The starting design was a 64-residue minibinder directed against a bacterial DUF4123 domain-containing protein. All structures and binding outcomes described here were computed predictions, not measurements.

Target sequence: MATDPLPEILSRHLFADGGARVYAVLDGAAIPDLLEKLQEYQIEPVCLYRGTLIPTLAKAAPYQVLLERESGFTHWLLQKGWGRHWGIFALGRADWRAMREHLCALTVAYSPDQQPLYFRYYDPRVLRVYLPTCDTDELWALFGPITRLLCEDEVGHVLSYRIAGGQLVSERTVLAAARSARESGDAGDA

Starting binder: MKTYILKFPGLSEKEIEKIIEFLKRKGLRVDAYEKDGNLIVKMKAKNTKFLEYVYDLVMDELPK

Co-folded model of the target and the binder:
Amino acid sequence: MATDPLPEILSRHLFADGGARVYAVLDGAAIPDLLEKLQEYQIEPVCLYRGTLIPTLAKAAPYQVLLERESGFTHWLLQKGWGRHWGIFALGRADWRAMREHLCALTVAYSPDQQPLYFRYYDPRVLRVYLPTCDTDELWALFGPITRLLCEDEVGHVLSYRIAGGQLVSERTVLAAARSARESGDAGDA
Amino acid sequence: MKTYILKFPGLSEKEIEKIIEFLKRKGLRVDAYEKDGNLIVKMKAKNTKFLEYVYDLVMDELPK
């Protein structure tokens, strides 16, 4: 138990609530050959950018994946991607279509000049800096149908975010195994 | 105000008690307790600066 493999530990965090669906929001720009990997596991790509994309933008786009606890894709993702800012996890009861609508809407924010900007909320380095700055309205806008957001921190610990009483609740679970796995993964990821 | 929770699994009951007493001696405004074999350190703050200070203190006190 204390020495369980990292993917098993992470899976327990992601799938702890059997009533919630687990959606990965994956950054194609951070993941070598994401589209090829989705095809390998027979997963239809669900791009979060709207409209027709040229191939270079499509390769770098964010993608939504509904994760299943027992799938090879889930194991590969947790084994290879944790700590490398490949993406975040959105948990909620919303069906695939409703979650996609929300996650797509989040990709565009507006500057004070009303110019559209891409918002990279699915990058853990962006998300964990942004969330603590949010007021109540900004939190509800970000979460929408999401009941919990999870991602890694700077050293591979588990961050879990939720709203309670209109305020952010942030939980960091400190993993000794995450430090060990990160060292091993870096050595094996030549 | 936001709520920040640090959760430290894999510690013995004695190790948890030592860290709780350490935090009490520091006089920090945190709620530190044991739950399901984890050390829990809970605090409310307007930003992450106090959280990061508490995190660093506890990490320095963890058994190697």

The binder's first strand lay alongside a target strand, with T3, I5 and K7 forming backbone hydrogen bonds to the target stretch from L168 to V174. Binder K2, Y4, L6, F8 and P9 added packing contacts. From the binder's second helix, T48 touched target P132, E52 formed a salt bridge with target R172, Y55 met target H157 and R172, and M59 rested on target V174.

## Variant 1: I5F

The predicted outcome of I5F was a greatly destabilized complex. Binder I5 had hydrogen-bonded through its backbone to target S170 and R172 while lying against E171. With phenylalanine, the binder could not be placed reliably, so a poor fit for the ring is only an inference. I5 was retained.

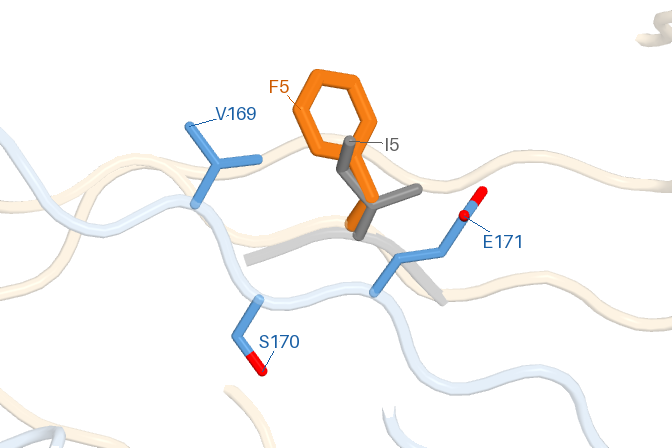
I5F laid onto the earlier design's pose near target V169, S170 and E171, with the old side chain gray, the new one orange and target residues blue. Each close-up shows one of several predicted models, with close polar atoms joined by dashes; some don't hold up in repeat predictions, and the text doesn't count them.

## Variant 2: E52D

According to the structural model, E52D increased binding. Binder E52 had formed a salt bridge with target R172, whereas the shorter aspartate kept the charge but made no persistent target contact. The contacts do not explain the gain. This variant became the parent sequence, the basis for subsequent substitutions and comparisons.

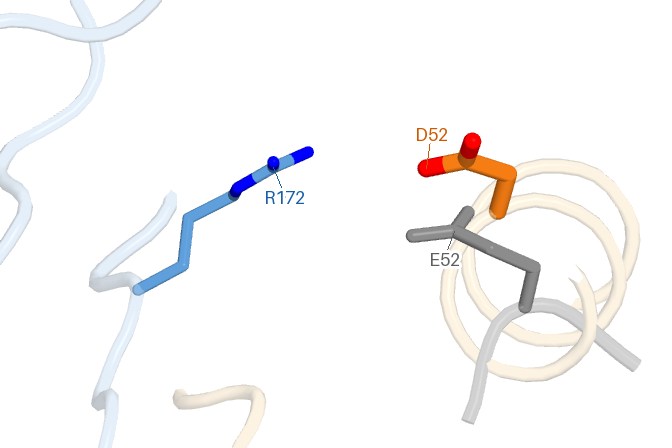
E52D beside target R172.

## Variant 3: F8W

The binder bearing F8W was predicted to perform much like the parent sequence. Both rings rested on target V174, suggesting that either could cover this hydrophobic spot. A new salt bridge between binder K7 and target E171 brought no evident advantage, and F8 stayed.

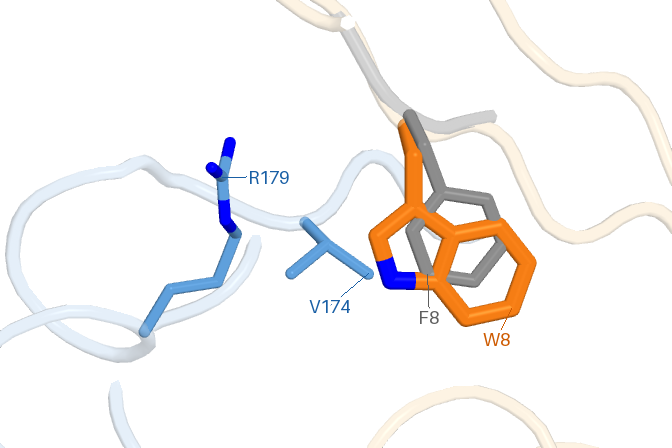
F8W with target V174 and R179.

## Variant 4: I5T

With I5T, recognition of the target was expected to deteriorate sharply. Threonine preserved the backbone bonds to target S170 and R172 and the contact with E171, which binder K7 now also touched. The contacts therefore do not explain the loss, though the smaller, polar side chain may have buried less hydrophobic surface. The substitution was dropped.

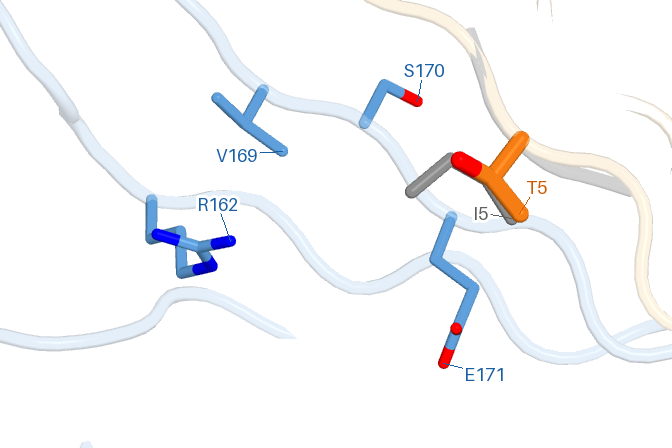
I5T among target R162, V169, S170 and E171.

## Variant 5: M1W

For M1W, modelled binding fell far below that of the parent sequence. Either residue only grazed target Q167, but elsewhere target R182 lost the packing from binder M59 and the salt bridge with binder D60 that it had in the parent. The bulky terminal residue may have shifted how the binder sat. M1 was kept.

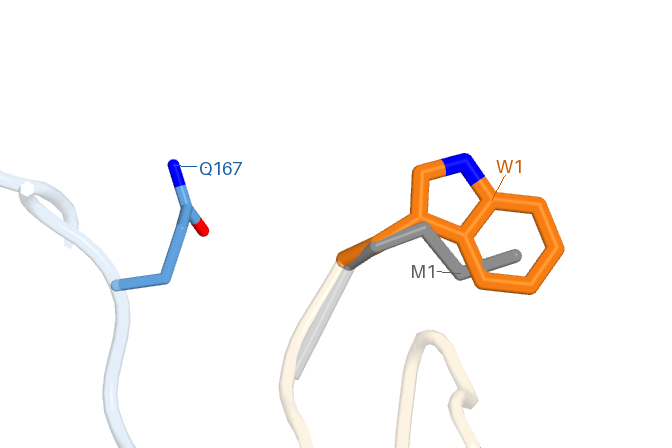
M1W near target Q167.

## Variant 6: K2Y

The computed result of K2Y was a less stable complex. Tyrosine kept lysine's packing against target P132 and L168, and added contact with Q167 and a hydrogen bond to the C134 backbone. Extra contacts need not be a net gain, and accommodating the rigid ring may have cost more than they returned. The parent sequence stood.

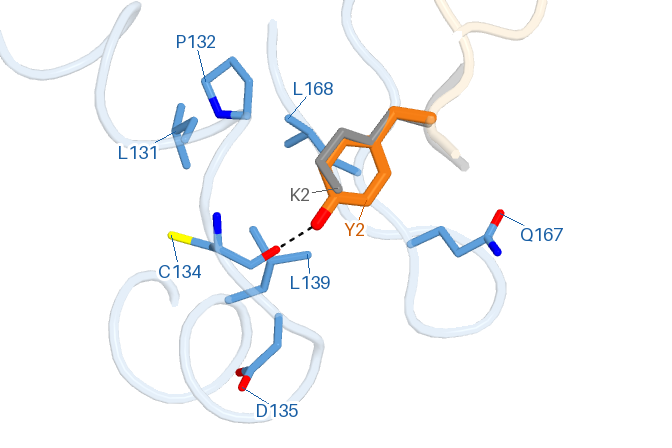
K2Y with nearby target residues, including P132, C134, Q167 and L168.

## Variant 7: T3E

In the structural model, T3E left binding essentially unaffected. Like threonine, glutamate paired with target L168 and S170 and lay against V169. That pairing used backbone atoms, which probably helped the position tolerate a charge. Binder P63 gained a backbone hydrogen bond to target R179, but the variant was not carried forward.

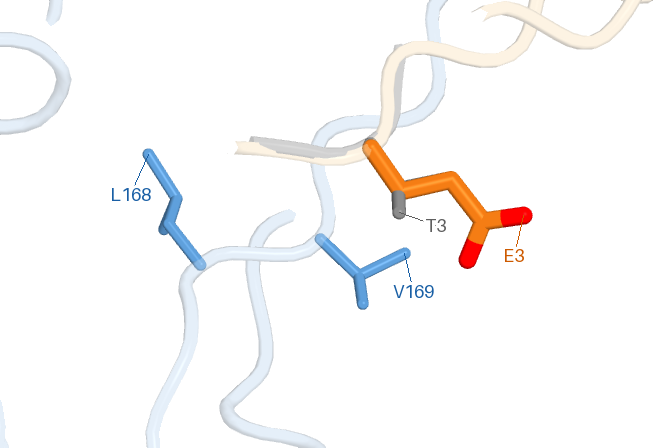
T3E beside target L168 and V169.

## Variant 8: L51S

The binder carrying L51S outperformed the parent sequence in the predictions. Binder L51, in the second helix, had only brushed target R172, and serine made no lasting target contact. Elsewhere, however, binder D52 formed a salt bridge with target R172, and binder P9 and Y55 gained contact with target V174. The smaller residue may have let the helix settle more favorably. S51 joined D52 in the parent sequence.

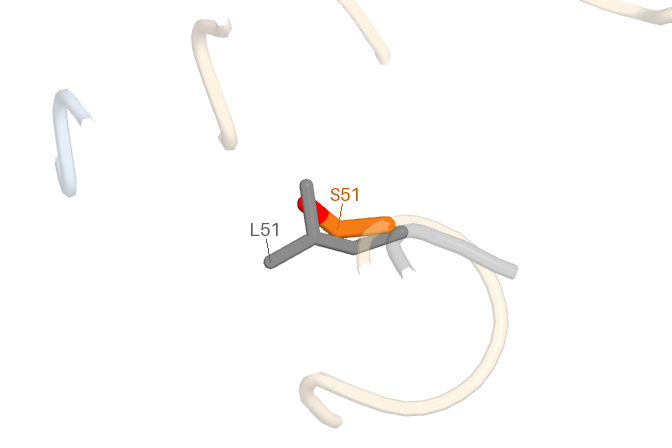
L51S, with no target residue close enough to be drawn.

## Variant 9: I5H

Recognition was predicted to worsen greatly once I5H was made. Histidine retained isoleucine's backbone bonds to target S170 and R172 and its contact with E171, so the contacts alone offer no explanation. Together with I5F and I5T, the result suggests a need for an aliphatic side chain of about isoleucine's size. I5 remained.

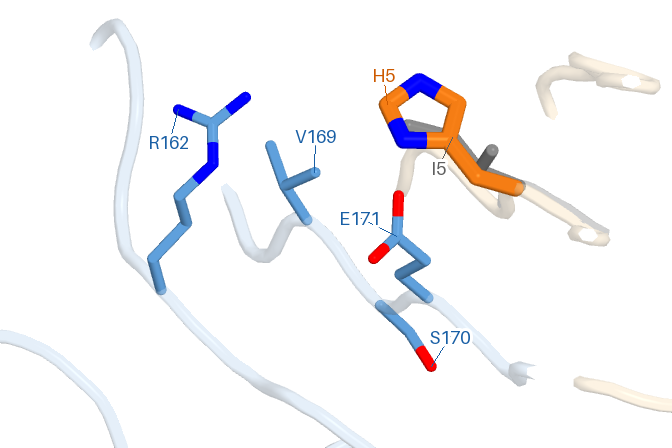
I5H among target R162, V169, S170 and E171.

## Variant 10: L6W

Relative to the parent sequence, L6W showed much weaker predicted binding. Leucine had touched target R172, while tryptophan also reached H157 and V174, and binder K7 gained packing and a salt bridge with target E171. However, binder Y55 lost target V174, and binder M59 and D60 lost target R182. The large ring plausibly crowded the helix out of position, and L6 was kept.

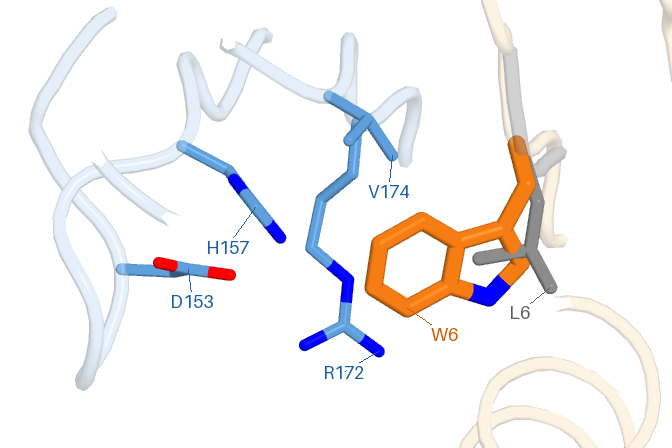
L6W with target D153, H157, R172 and V174.

## Variant 11: Y4N

The modelled effect of Y4N was to destabilize the complex. Tyrosine had lain across target S170, which the shorter asparagine scarcely reached, so lost packing is a likely cause. Binder K2 also moved its hydrogen bond from the backbone of target P132 to that of C134. Y4 was retained.

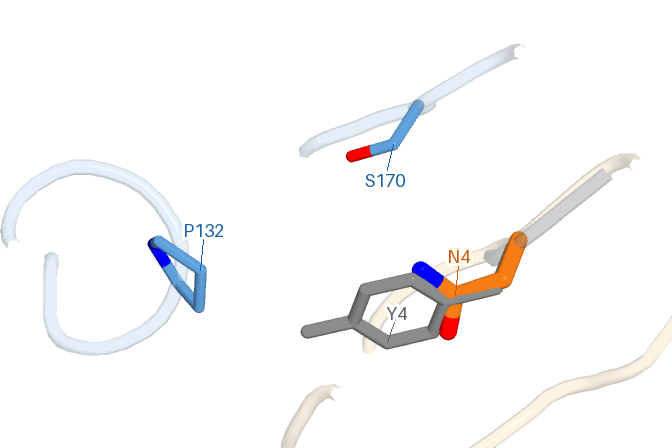
Y4N near target P132 and S170.

## Variant 12: T3F

The structural model indicated that T3F decreased binding. Phenylalanine kept threonine's strand pairing and contact with target V169 and also touched Q167, while binder K2 gained a hydrogen bond to the target C134 backbone. The distant salt bridge between binder D60 and target R182 disappeared, perhaps because the ring tilted the binder. The variant was set aside.

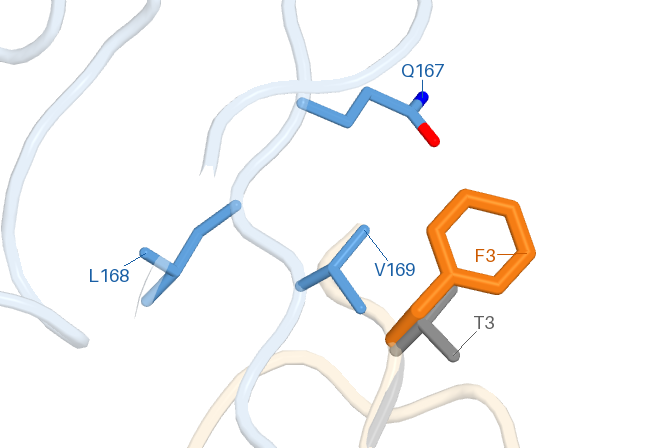
T3F beside target Q167, L168 and V169.

## Variant 13: Y55Q

The binder with Y55Q was computed to underperform the parent sequence. Tyrosine had hydrogen-bonded to target H157 and packed against H157, R172 and V174. Glutamine bonded to R172 instead and packed only against V174. Binder P9, T48 and M59 also lost contact with target V174, P132 and R182, respectively, suggesting that the ring helped seat the wider interface. Y55 stayed.

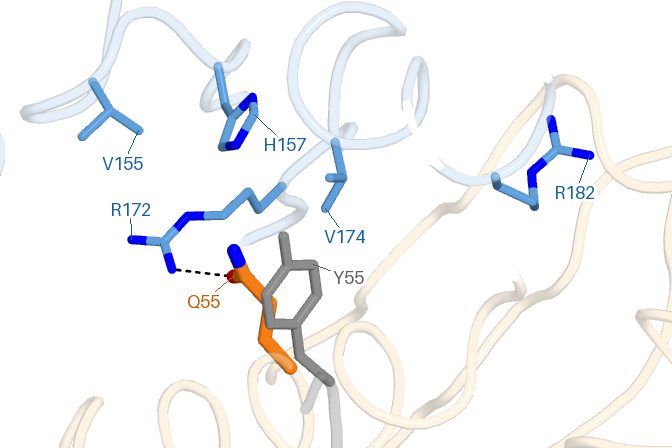
Y55Q with target V155, H157, R172, V174 and R182.

## Variant 14: T3I

With T3I in place, recognition was expected to continue largely unaltered. Isoleucine reproduced the backbone bonds to target L168 and S170 and the contact with V169. Both it and threonine are beta-branched and suit strands, which may explain the tie. The parent sequence was unchanged.

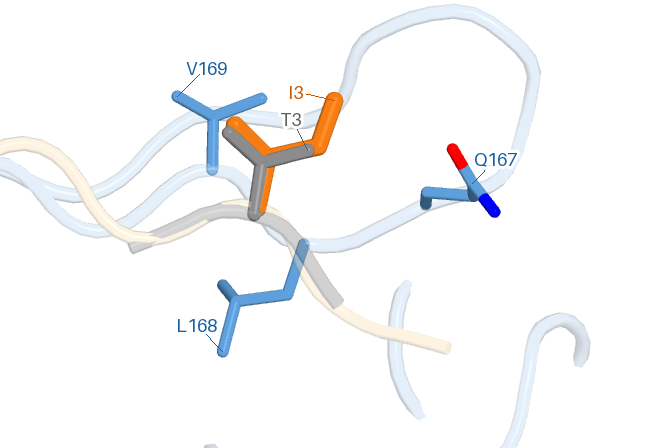
T3I beside target Q167, L168 and V169.

## Variant 15: K2N

For K2N, predicted binding improved over the parent sequence. Asparagine kept lysine's hydrogen bond to the target P132 backbone and its contact with L168, though it no longer packed against P132. A short, neutral side chain may make that bond with less loss of flexibility than a long, charged one. N2 entered the parent sequence.

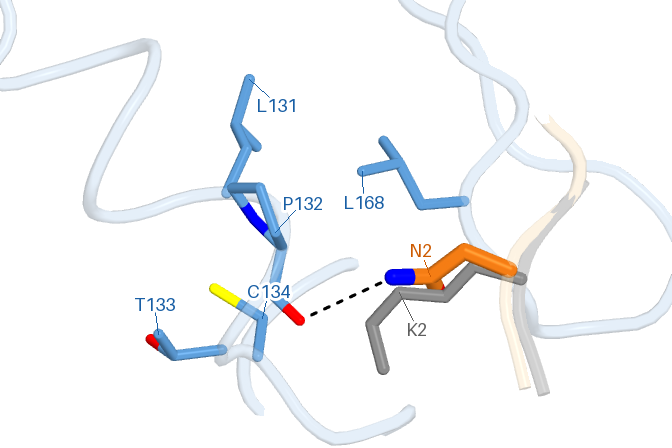
K2N with target L131, P132, T133, C134 and L168.

## Variant 16: T3E

The predicted outcome of T3E, now alongside N2 and S51, was a complex of about the same stability. Glutamate again matched threonine's pairing with target L168 and S170 and its contact with V169, consistent with a fairly tolerant position. T3 was kept.

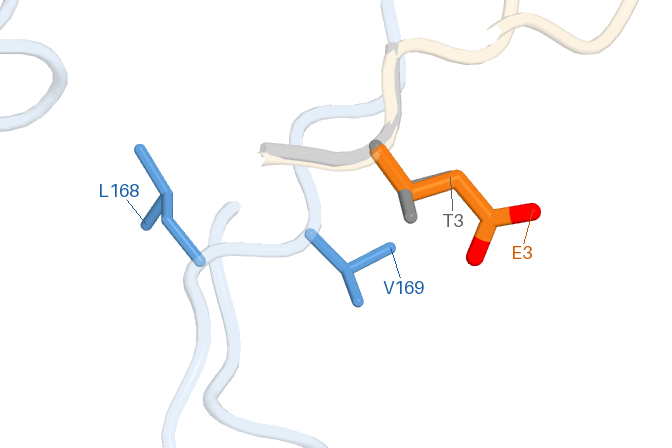
T3E next to target L168 and V169.

## The final design

The best design combined K2N, L51S and E52D. Its predicted binding ranked far above that of the start, and its interface was modelled with confidence.

Final binder: MNTYILKFPGLSEKEIEKIIEFLKRKGLRVDAYEKDGNLIVKMKAKNTKFSDYVYDLVMDELPK

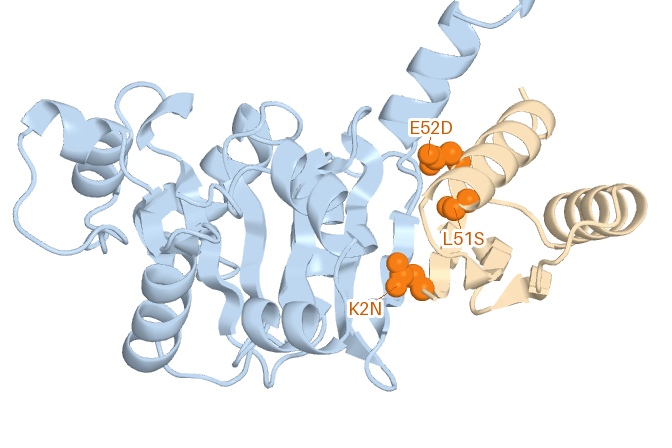
The whole final complex, with the target pale blue, the binder pale orange and side chains that differ from the start as orange spheres.

## What this target wants from a binder

The predictions favored a binder strand paired through positions 3, 5 and 7 with target L168 to V174. Position 5 favored isoleucine, with phenylalanine, histidine and threonine all far worse. Position 3 accepted threonine, glutamate or isoleucine but disfavored phenylalanine. Asparagine served best of the residues tried at position 2, tyrosine beat asparagine at 4, and either phenylalanine or tryptophan suited 8.

On the binder's helix, the predictions favored tyrosine at 55 against target H157, R172 and V174, aspartate over glutamate at 52 near target R172, and a small serine over leucine at 51. Binder M59 and D60 were never varied, but one or both lost contact with target R182 in several poorer variants. The predictions argued against introducing bulky aromatics at binder positions 1, 2, 3, 5 and 6, even where they added local contacts, and favored side chains that kept strand and helix engaged together.